Engineer: The target is immunity protein Imm1 from Actinomycetes, or possibly one domain of it: MVTFDAYFDPEHREPVALSTSAQVDELLNQMVAEAESPEVEVGLVAQLERKDDDGWSVLQFGVRAAATMCGFVGYMAKGEPSTISDNGGTSPEPVAYDYQTHEREVPTNAEITWPTVRQAVHDYVASGGARPDGVRWREVTY

The starting binder is an antibody Fv: VH: QITLKESGPTLVKPTQTLTLTCTVSGFSVKNKMINWIRQPPGKALEWLGVIRYADKKIYNAAFMSRLTITKDNSKNQVVLTMNNMDPVDTATYYCARFVQTDFGEKEFYWGQGTLVTVSS VL: DIQMTQSPSSLSASVGDRVTITCKASQDISDELAWYQQKPGKAPKLLIYDADTLQTGVPDRFSGSGYGTDFTFTISSLQPEDIATYFCQQYYSPPWTFGQGTKLEIK

Here is the predicted structure of the unmutated complex.
Amino acid sequence: MVTFDAYFDPEHREPVALSTSAQVDELLNQMVAEAESPEVEVGLVAQLERKDDDGWSVLQFGVRAAATMCGFVGYMAKGEPSTISDNGGTSPEPVAYDYQTHEREVPTNAEITWPTVRQAVHDYVASGGARPDGVRWREVTY
Amino acid sequence: QITLKESGPTLVKPTQTLTLTCTVSGFSVKNKMINWIRQPPGKALEWLGVIRYADKKIYNAAFMSRLTITKDNSKNQVVLTMNNMDPVDTATYYCARFVQTDFGEKEFYWGQGTLVTVSS
Amino acid sequence: DIQMTQSPSSLSASVGDRVTITCKASQDISDELAWYQQKPGKAPKLLIYDADTLQTGVPDRFSGSGYGTDFTFTISSLQPEDIATYFCQQYYSPPWTFGQGTKLEIK
């Protein structure tokens, strides 16, 4: 069972250890609960990381209370191009997200359904840090 | 054009309360993060705190007991209040926004700064 | 709190010299470090972010490198307009913290 470092709560700056499906659900439910607050018009971002002697991977993911609940996923790993979710749309218009007091903008064409984001996070943890299969990915350049 | 502008300059006496207003143009402060940072003469910059979405705040613990940051969305302003001022609090005070666009690009916006002098 | 230790505190160099300034973080901050130039009476000007990425409009004689705890800022060929104080900032974890600065003067 692989243990990941989870980052979400800006008031708890040190990472939280995460290794189980129940801990994933707890994190995702916390994100949804905060994002659904009536005064919150931004998306919220969390990050899971693993690092070992031979490599590392990072899953960045978000939730946003739009007309329906949506979000994004980003995947980065040692020696691989960085990728983000792709909804097939053409609009690159930015949407605001917040990650641990860092203001983040995500292109609208990267947003996907929340059930897809939720499954991707579970798949990332279950695989021990591999890029989730159930997401349409595109490369990001920086 | 994005600008942030601090009120002042300000002279306060020891023990008095400082109030500074950051007026923002070019974007709405609603759901955006605005930082307050100060620089004592000849010294390093000191981060004071940030106000975030839904008026959530994070303060530097060194100033937390006397610092309040609030936001007025209707005026597009962010307000710093610091109680019990002391001559060591003399500094240039800045408001600033730091934002990451996409996966790696960053934009840093600083106000021009305002001098706050604390003396009898 | 993450402490940023910058050196040297002051530096004199001639036009055309290569100048190097370092920052050391008290813990791993990944690449979340910026370098600023500040001239007297002015707000800080961002030169480099994410340790090595040059801000748009900044001359390419400025560069940065590093990851984790040890970071380096370089001016490849010093120019007269580069007289300023230079400092680093970490933005990995609040409170954001800054180096004490390096005052750069021309001989």

Where does it sit?

Analyst: On an acidic surface of strands and loops. I mark binder residues H: or L:, numbered sequentially along each chain, and leave target residues unprefixed. H:Lys30, H:Arg52 and H:Arg97 form salt bridges with Glu41, Asp98 and Glu103, respectively. H:Gln100 pairs its backbone with Glu103 and Glu105, while the light chain meets Arg13 and His102. All structures and binding changes here come from computation, not measurement.

Engineer: What does leucine in place of H:Phe103 do? That CDR-H3 ring rests against Gly74, Ile84, Arg104 and Val140.

Analyst: The variant is predicted to bind better and becomes the current lead. The leucine only grazes Thr141 and Tyr142, while H:Asp102 settles against Pro94 and the like-charged Glu105. These contacts don't readily explain the gain.

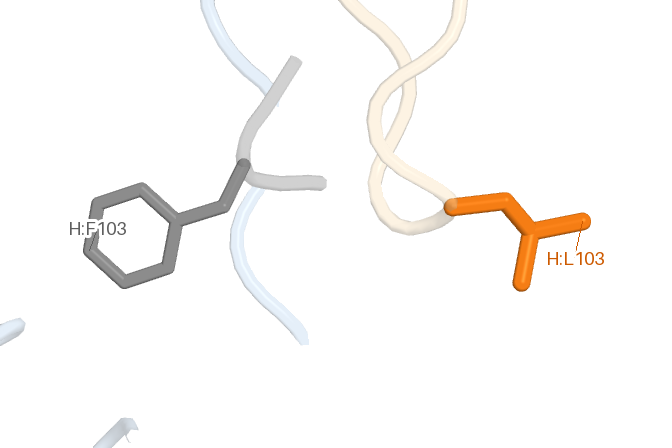
Leucine in place of H:Phe103, old side chain gray and new orange, with the old binder overlaid on the new pose and no target residue (otherwise blue) near enough to draw. Throughout, dashed lines are the polar contacts of just the one model drawn; the text counts only contacts that most of the models share.

Engineer: Take lysine in place of both H:Met33 and H:Ala54. The methionine lies against Asp98 and Thr101 through Glu103, the alanine against Glu39.

Analyst: The predicted effect is neutral, so the current lead stays. H:Lys33 forms a salt bridge with Asp98 and hydrogen bonds to the Tyr99 and Gln100 backbones, while H:Lys54 hardly reaches the target. Hydrogen bonds lost elsewhere, to Glu41 and Arg13, may offset the gains.

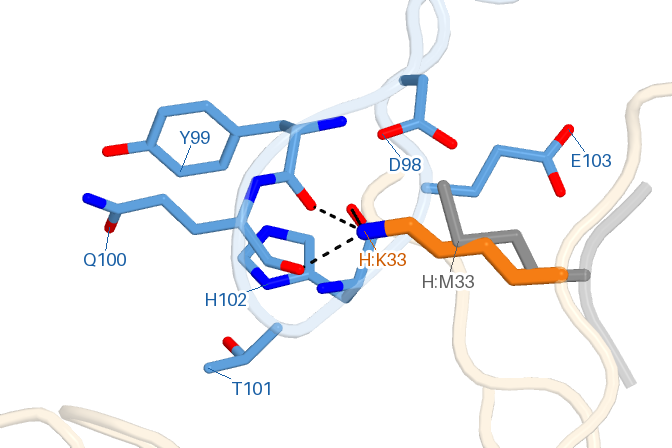
Lysine in place of H:Met33, with target residues Asp98 through Glu103.

Engineer: And lysine in place of H:Tyr53? This CDR-H2 tyrosine hydrogen-bonds to Glu34 and touches Val40, Val42, Leu44 and Asp98.

Analyst: Predicted binding is about the same, and the tyrosine stays. Lysine makes a salt bridge with Glu34 and keeps Val40 and Leu44, but leaves Val42 and Asp98. It plausibly trades packing for charge pairing at little net cost.

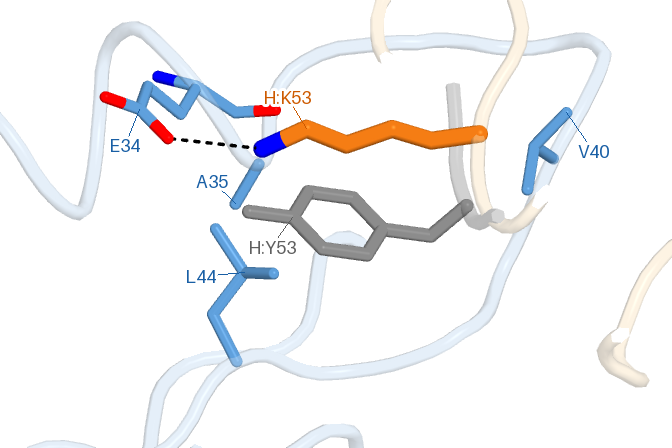
Lysine in place of H:Tyr53, overlaid in the new pose beside Glu34, Val40 and Leu44.

Engineer: What about arginine in place of H:Lys32, with isoleucine in place of H:Phe98? The lysine leans on Glu103, which the phenylalanine just brushes.

Analyst: The predicted effect is positive, and both edits carry forward. H:Arg32 reaches Ala96 and forms a salt bridge with Glu103, while H:Ile98 remains marginal. L:Glu32 also gains a hydrogen bond to His102. Arginine's broad charged group suits carboxylates and may be the reason, but neither edit is tested alone.

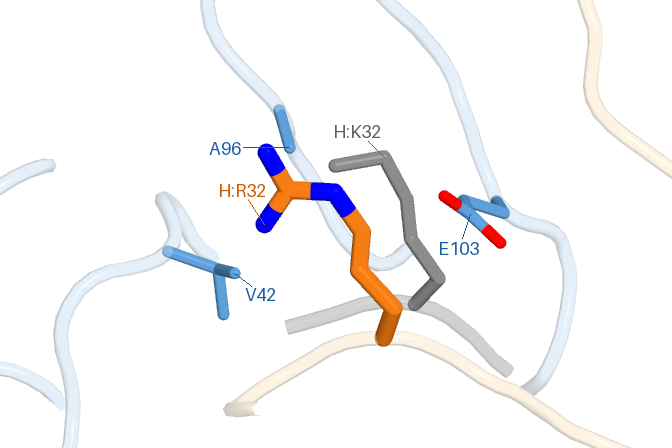
Arginine in place of H:Lys32, with Val42, Ala96 and Glu103.

Engineer: H:Leu103 now only skims Thr141. What happens with tryptophan in place of H:Leu103?

Analyst: This variant is predicted to bind better and takes over as the current lead. The pose shifts, and the indole lies across Val58, Gln60, Gly74, Tyr75, Met76, Ser82, Val140 and Tyr142. H:Arg32 switches from Glu103 to Glu105, which H:Arg97 also engages, while H:Lys30 loses its bridge to Glu41. Covering that strand surface probably helps, though the rearranged charges may contribute.

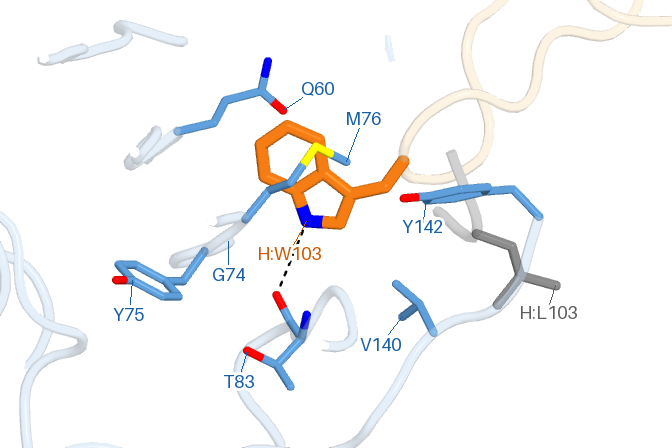
Tryptophan in place of H:Leu103, overlaid in the new pose with Gln60, Gly74, Tyr75, Met76, Val140 and Tyr142.

Engineer: In CDR-L3, consider aspartate in place of L:Tyr92 and arginine in place of L:Ser93. The tyrosine rests on Arg13 and bonds to it through its backbone; the serine scarcely touches it.

Analyst: Predicted binding is essentially unchanged, and neither edit is kept. L:Asp92 forms a salt bridge with Arg13, but L:Arg93 puts a positive charge beside that same residue. Attraction and repulsion may cancel.

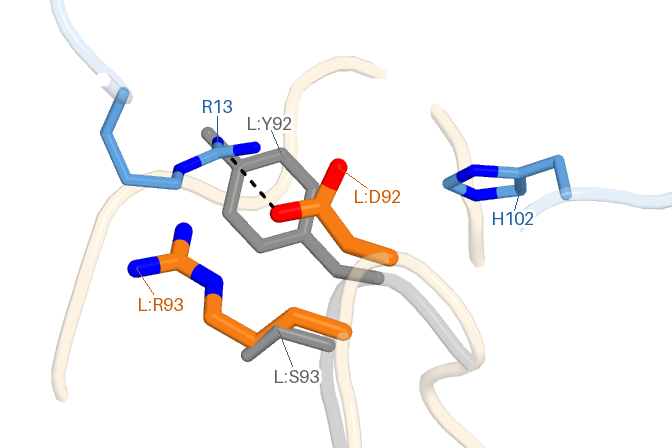
Aspartate in place of L:Tyr92 and arginine in place of L:Ser93, with Arg13 and His102.

Engineer: How does arginine in place of H:Met33 fare? In this pose, methionine touches Glu103 and makes a backbone hydrogen bond to it.

Analyst: It is predicted to bind far worse, so methionine stays. Arginine gains a salt bridge with Asp98 and a bond to the Gln100 backbone, but the pose shifts, separating H:Arg32 from Glu105 and H:Arg52 from Thr101. Accommodating it may cost more elsewhere than it earns locally.

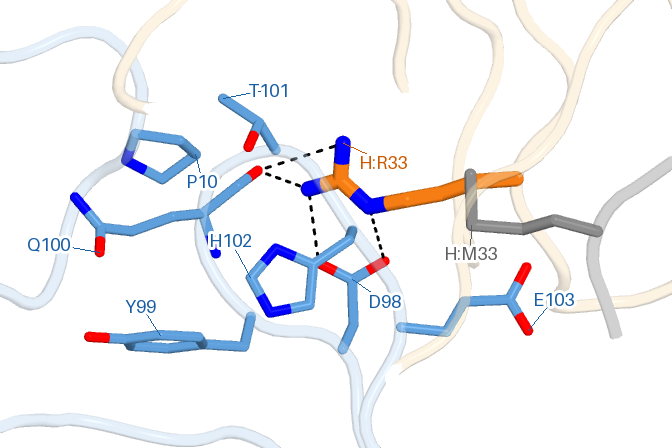
Arginine in place of H:Met33, with Pro10 and Asp98 through Glu103.

Engineer: Suppose we have tryptophan in place of H:Tyr53 and asparagine in place of H:Thr101. The tyrosine contacts Val40, Val42 and Asp98, and the threonine's backbone bonds to Arg104.

Analyst: The predicted effect is negative, and both are dropped. The new residues keep those same contacts, so the larger ring finds no additional partner. H:Arg52 loses Thr101, but the contacts offer no clear cause.

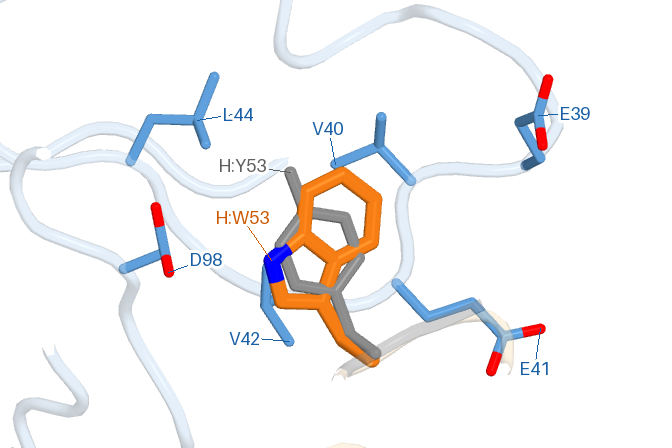
Tryptophan in place of H:Tyr53, with Val40, Val42, Leu44 and Asp98.

Engineer: What of aspartate in place of H:Asn31, plus serine in place of H:Arg97? The asparagine sits against Glu41 and Val42; the arginine pairs with Glu103 and Glu105.

Analyst: That variant is predicted to bind much worse and is set aside. Serine makes no lasting target contact, aspartate brings negative charge next to Glu41, and the pose moves. Both edits look ill suited to an acidic surface, though their shares can't be separated.

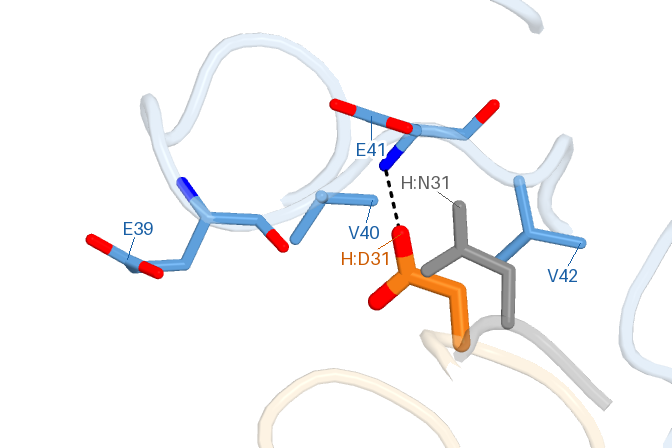
Aspartate in place of H:Asn31, overlaid in the new pose beside Glu39 through Val42.

Engineer: And lysine in place of H:Glu105, which only brushes Tyr142?

Analyst: It is predicted to bind worse, leaving the current lead as it is. Lysine is just as peripheral, but the pose shifts, H:Arg97 loses its bridge to the target's Glu105, and L:Glu32 loses its bond to His102. The cost seems indirect.

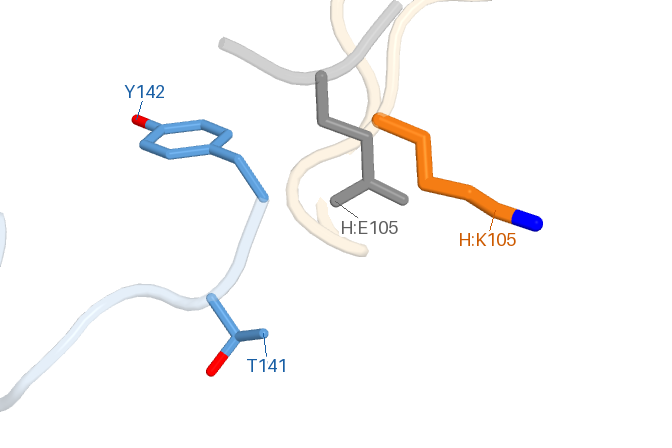
Lysine in place of H:Glu105, with Thr141 and Tyr142.

Engineer: What if lysine in place of H:Glu105 comes with phenylalanine in place of L:Pro94? The old residues graze Tyr142 and Thr101, respectively.

Analyst: Together their predicted effect is positive, and both join the current lead. H:Lys105 has no stable contact, L:Phe94 only grazes Thr101, and L:Tyr92 gains a backbone bond to His102. Since the lysine alone is unfavorable, phenylalanine makes the difference in this pairing, although its own contacts don't show why.

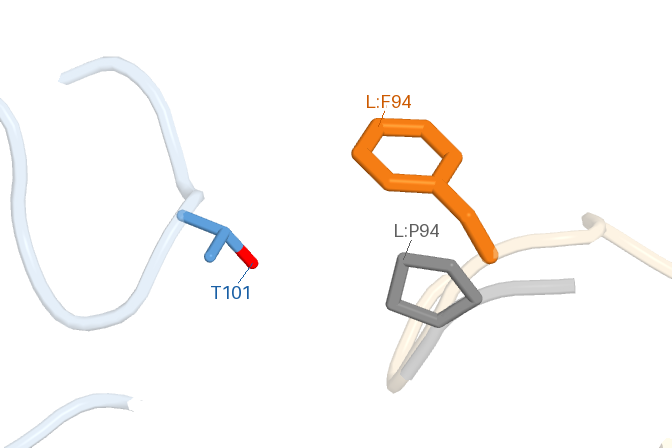
Phenylalanine in place of L:Pro94, with Thr101.

Engineer: Consider methionine in place of both H:Arg32 and H:Tyr53. The arginine bridges to Glu105, bonds to the Pro94 backbone and touches Ala96 and Glu103. The tyrosine meets Val42 and Asp98.

Analyst: The predicted effect is strongly negative, so neither is kept. H:Met53 retains the tyrosine's partners and adds Ala96 and Tyr97, whereas H:Met32 is left with a faint touch on Glu103. Losing the arginine's polar contacts is the likelier cause, though it isn't isolated.

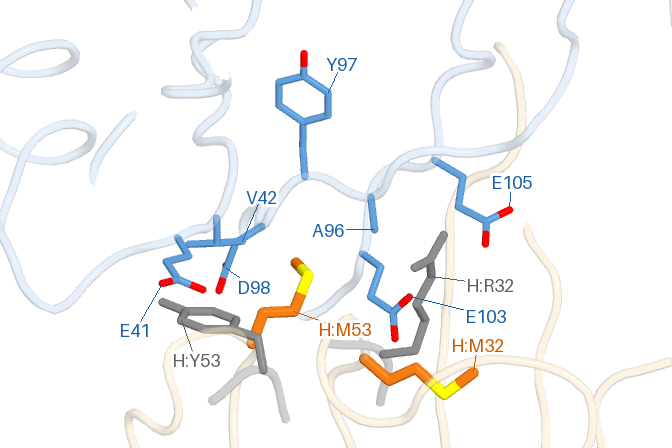
Methionine in place of H:Arg32 and H:Tyr53, with Val42, Ala96, Tyr97, Asp98, Glu103 and Glu105.

Engineer: How about glutamine in place of H:Trp103, whose ring covers Val58, Gln60, Gly74, Met76 and Ser82?

Analyst: The variant is predicted to bind far worse and is discarded. Glutamine finds no steady partner, the pose shifts, and H:Arg32 loses Pro94, Ala96 and Glu105. A polar side chain probably gains little by leaving water for this partly nonpolar patch.

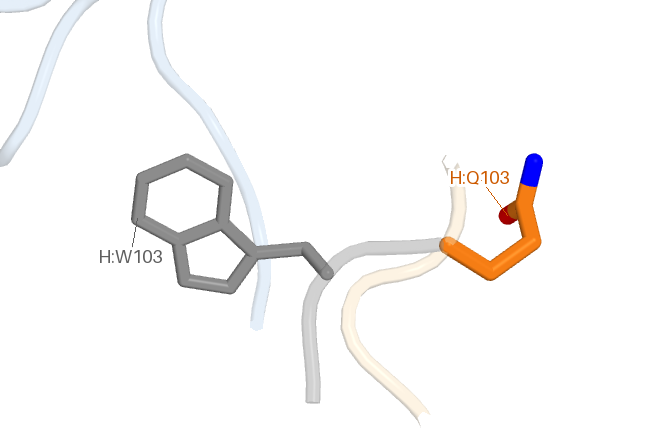
Glutamine in place of H:Trp103, overlaid in the new pose, with no target residue near enough to draw.

Engineer: And glutamine in place of H:Met33, with leucine in place of H:Trp103? Methionine contacts Glu103, and tryptophan covers that same patch.

Analyst: This pair is predicted to bind better and becomes the current lead. H:Gln33 keeps Glu103 and adds a hydrogen bond to the Thr101 backbone. Leucine now sits on Gln60, Gly74, Tyr75 and Met76, while H:Gln100 bonds to Gln60 and H:Asp102 to Ser82. The earlier leucine misses this patch, so its value probably depends on pose and neighbors. Neither edit can take sole credit.

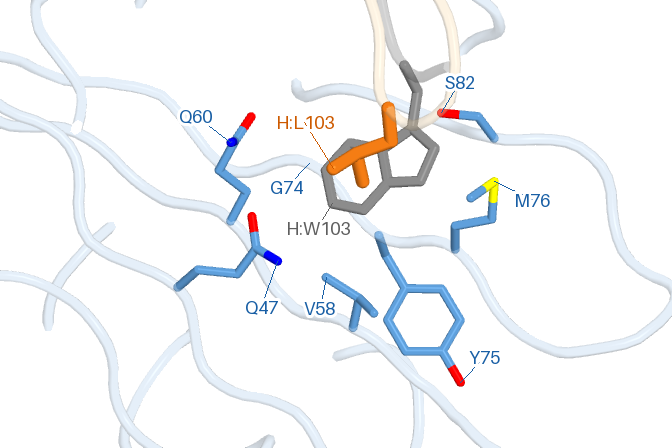
Leucine in place of H:Trp103, with Val58, Gln60, Gly74, Tyr75, Met76 and Ser82.

Engineer: Which design comes out best overall?

Analyst: That one, which is predicted to bind far better than the start. It carries H:Arg32, H:Gln33, H:Ile98, H:Leu103, H:Lys105 and L:Phe94: VH: QITLKESGPTLVKPTQTLTLTCTVSGFSVKNRQINWIRQPPGKALEWLGVIRYADKKIYNAAFMSRLTITKDNSKNQVVLTMNNMDPVDTATYYCARIVQTDLGKKEFYWGQGTLVTVSS VL: DIQMTQSPSSLSASVGDRVTITCKASQDISDELAWYQQKPGKAPKLLIYDADTLQTGVPDRFSGSGYGTDFTFTISSLQPEDIATYFCQQYYSFPWTFGQGTKLEIK

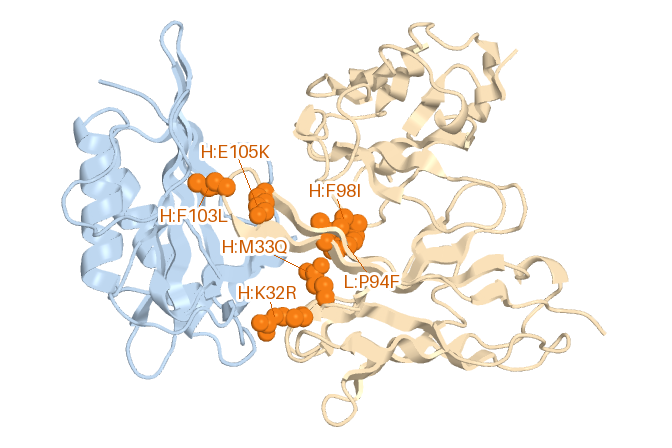
The final complex, target pale blue and binder pale orange, with side chains that differ from the start as orange spheres.

Engineer: So what does this target want from a binder?

Analyst: The predictions favor arginines at H:32 and H:97 facing the Glu103 and Glu105 strand, alongside the backbone pairing of H:Gln100. They favor a hydrophobic side chain at H:103, leucine or tryptophan depending on context, seated near Gly74 and Met76. Neutral methionine or glutamine suits H:33, and H:53 accepts tyrosine or lysine. H:Arg52 holds Asp98, and the light chain holds Arg13 and His102.

They disfavor glutamine at H:103, arginine at H:33, H:Lys105 without L:Phe94, and the paired edits that remove H:Arg32 or H:Arg97, one of which also puts an acid beside Glu41. Even on this acidic site, added positive charge is no guarantee of a predicted gain, so judge each new salt bridge together with the contacts it displaces.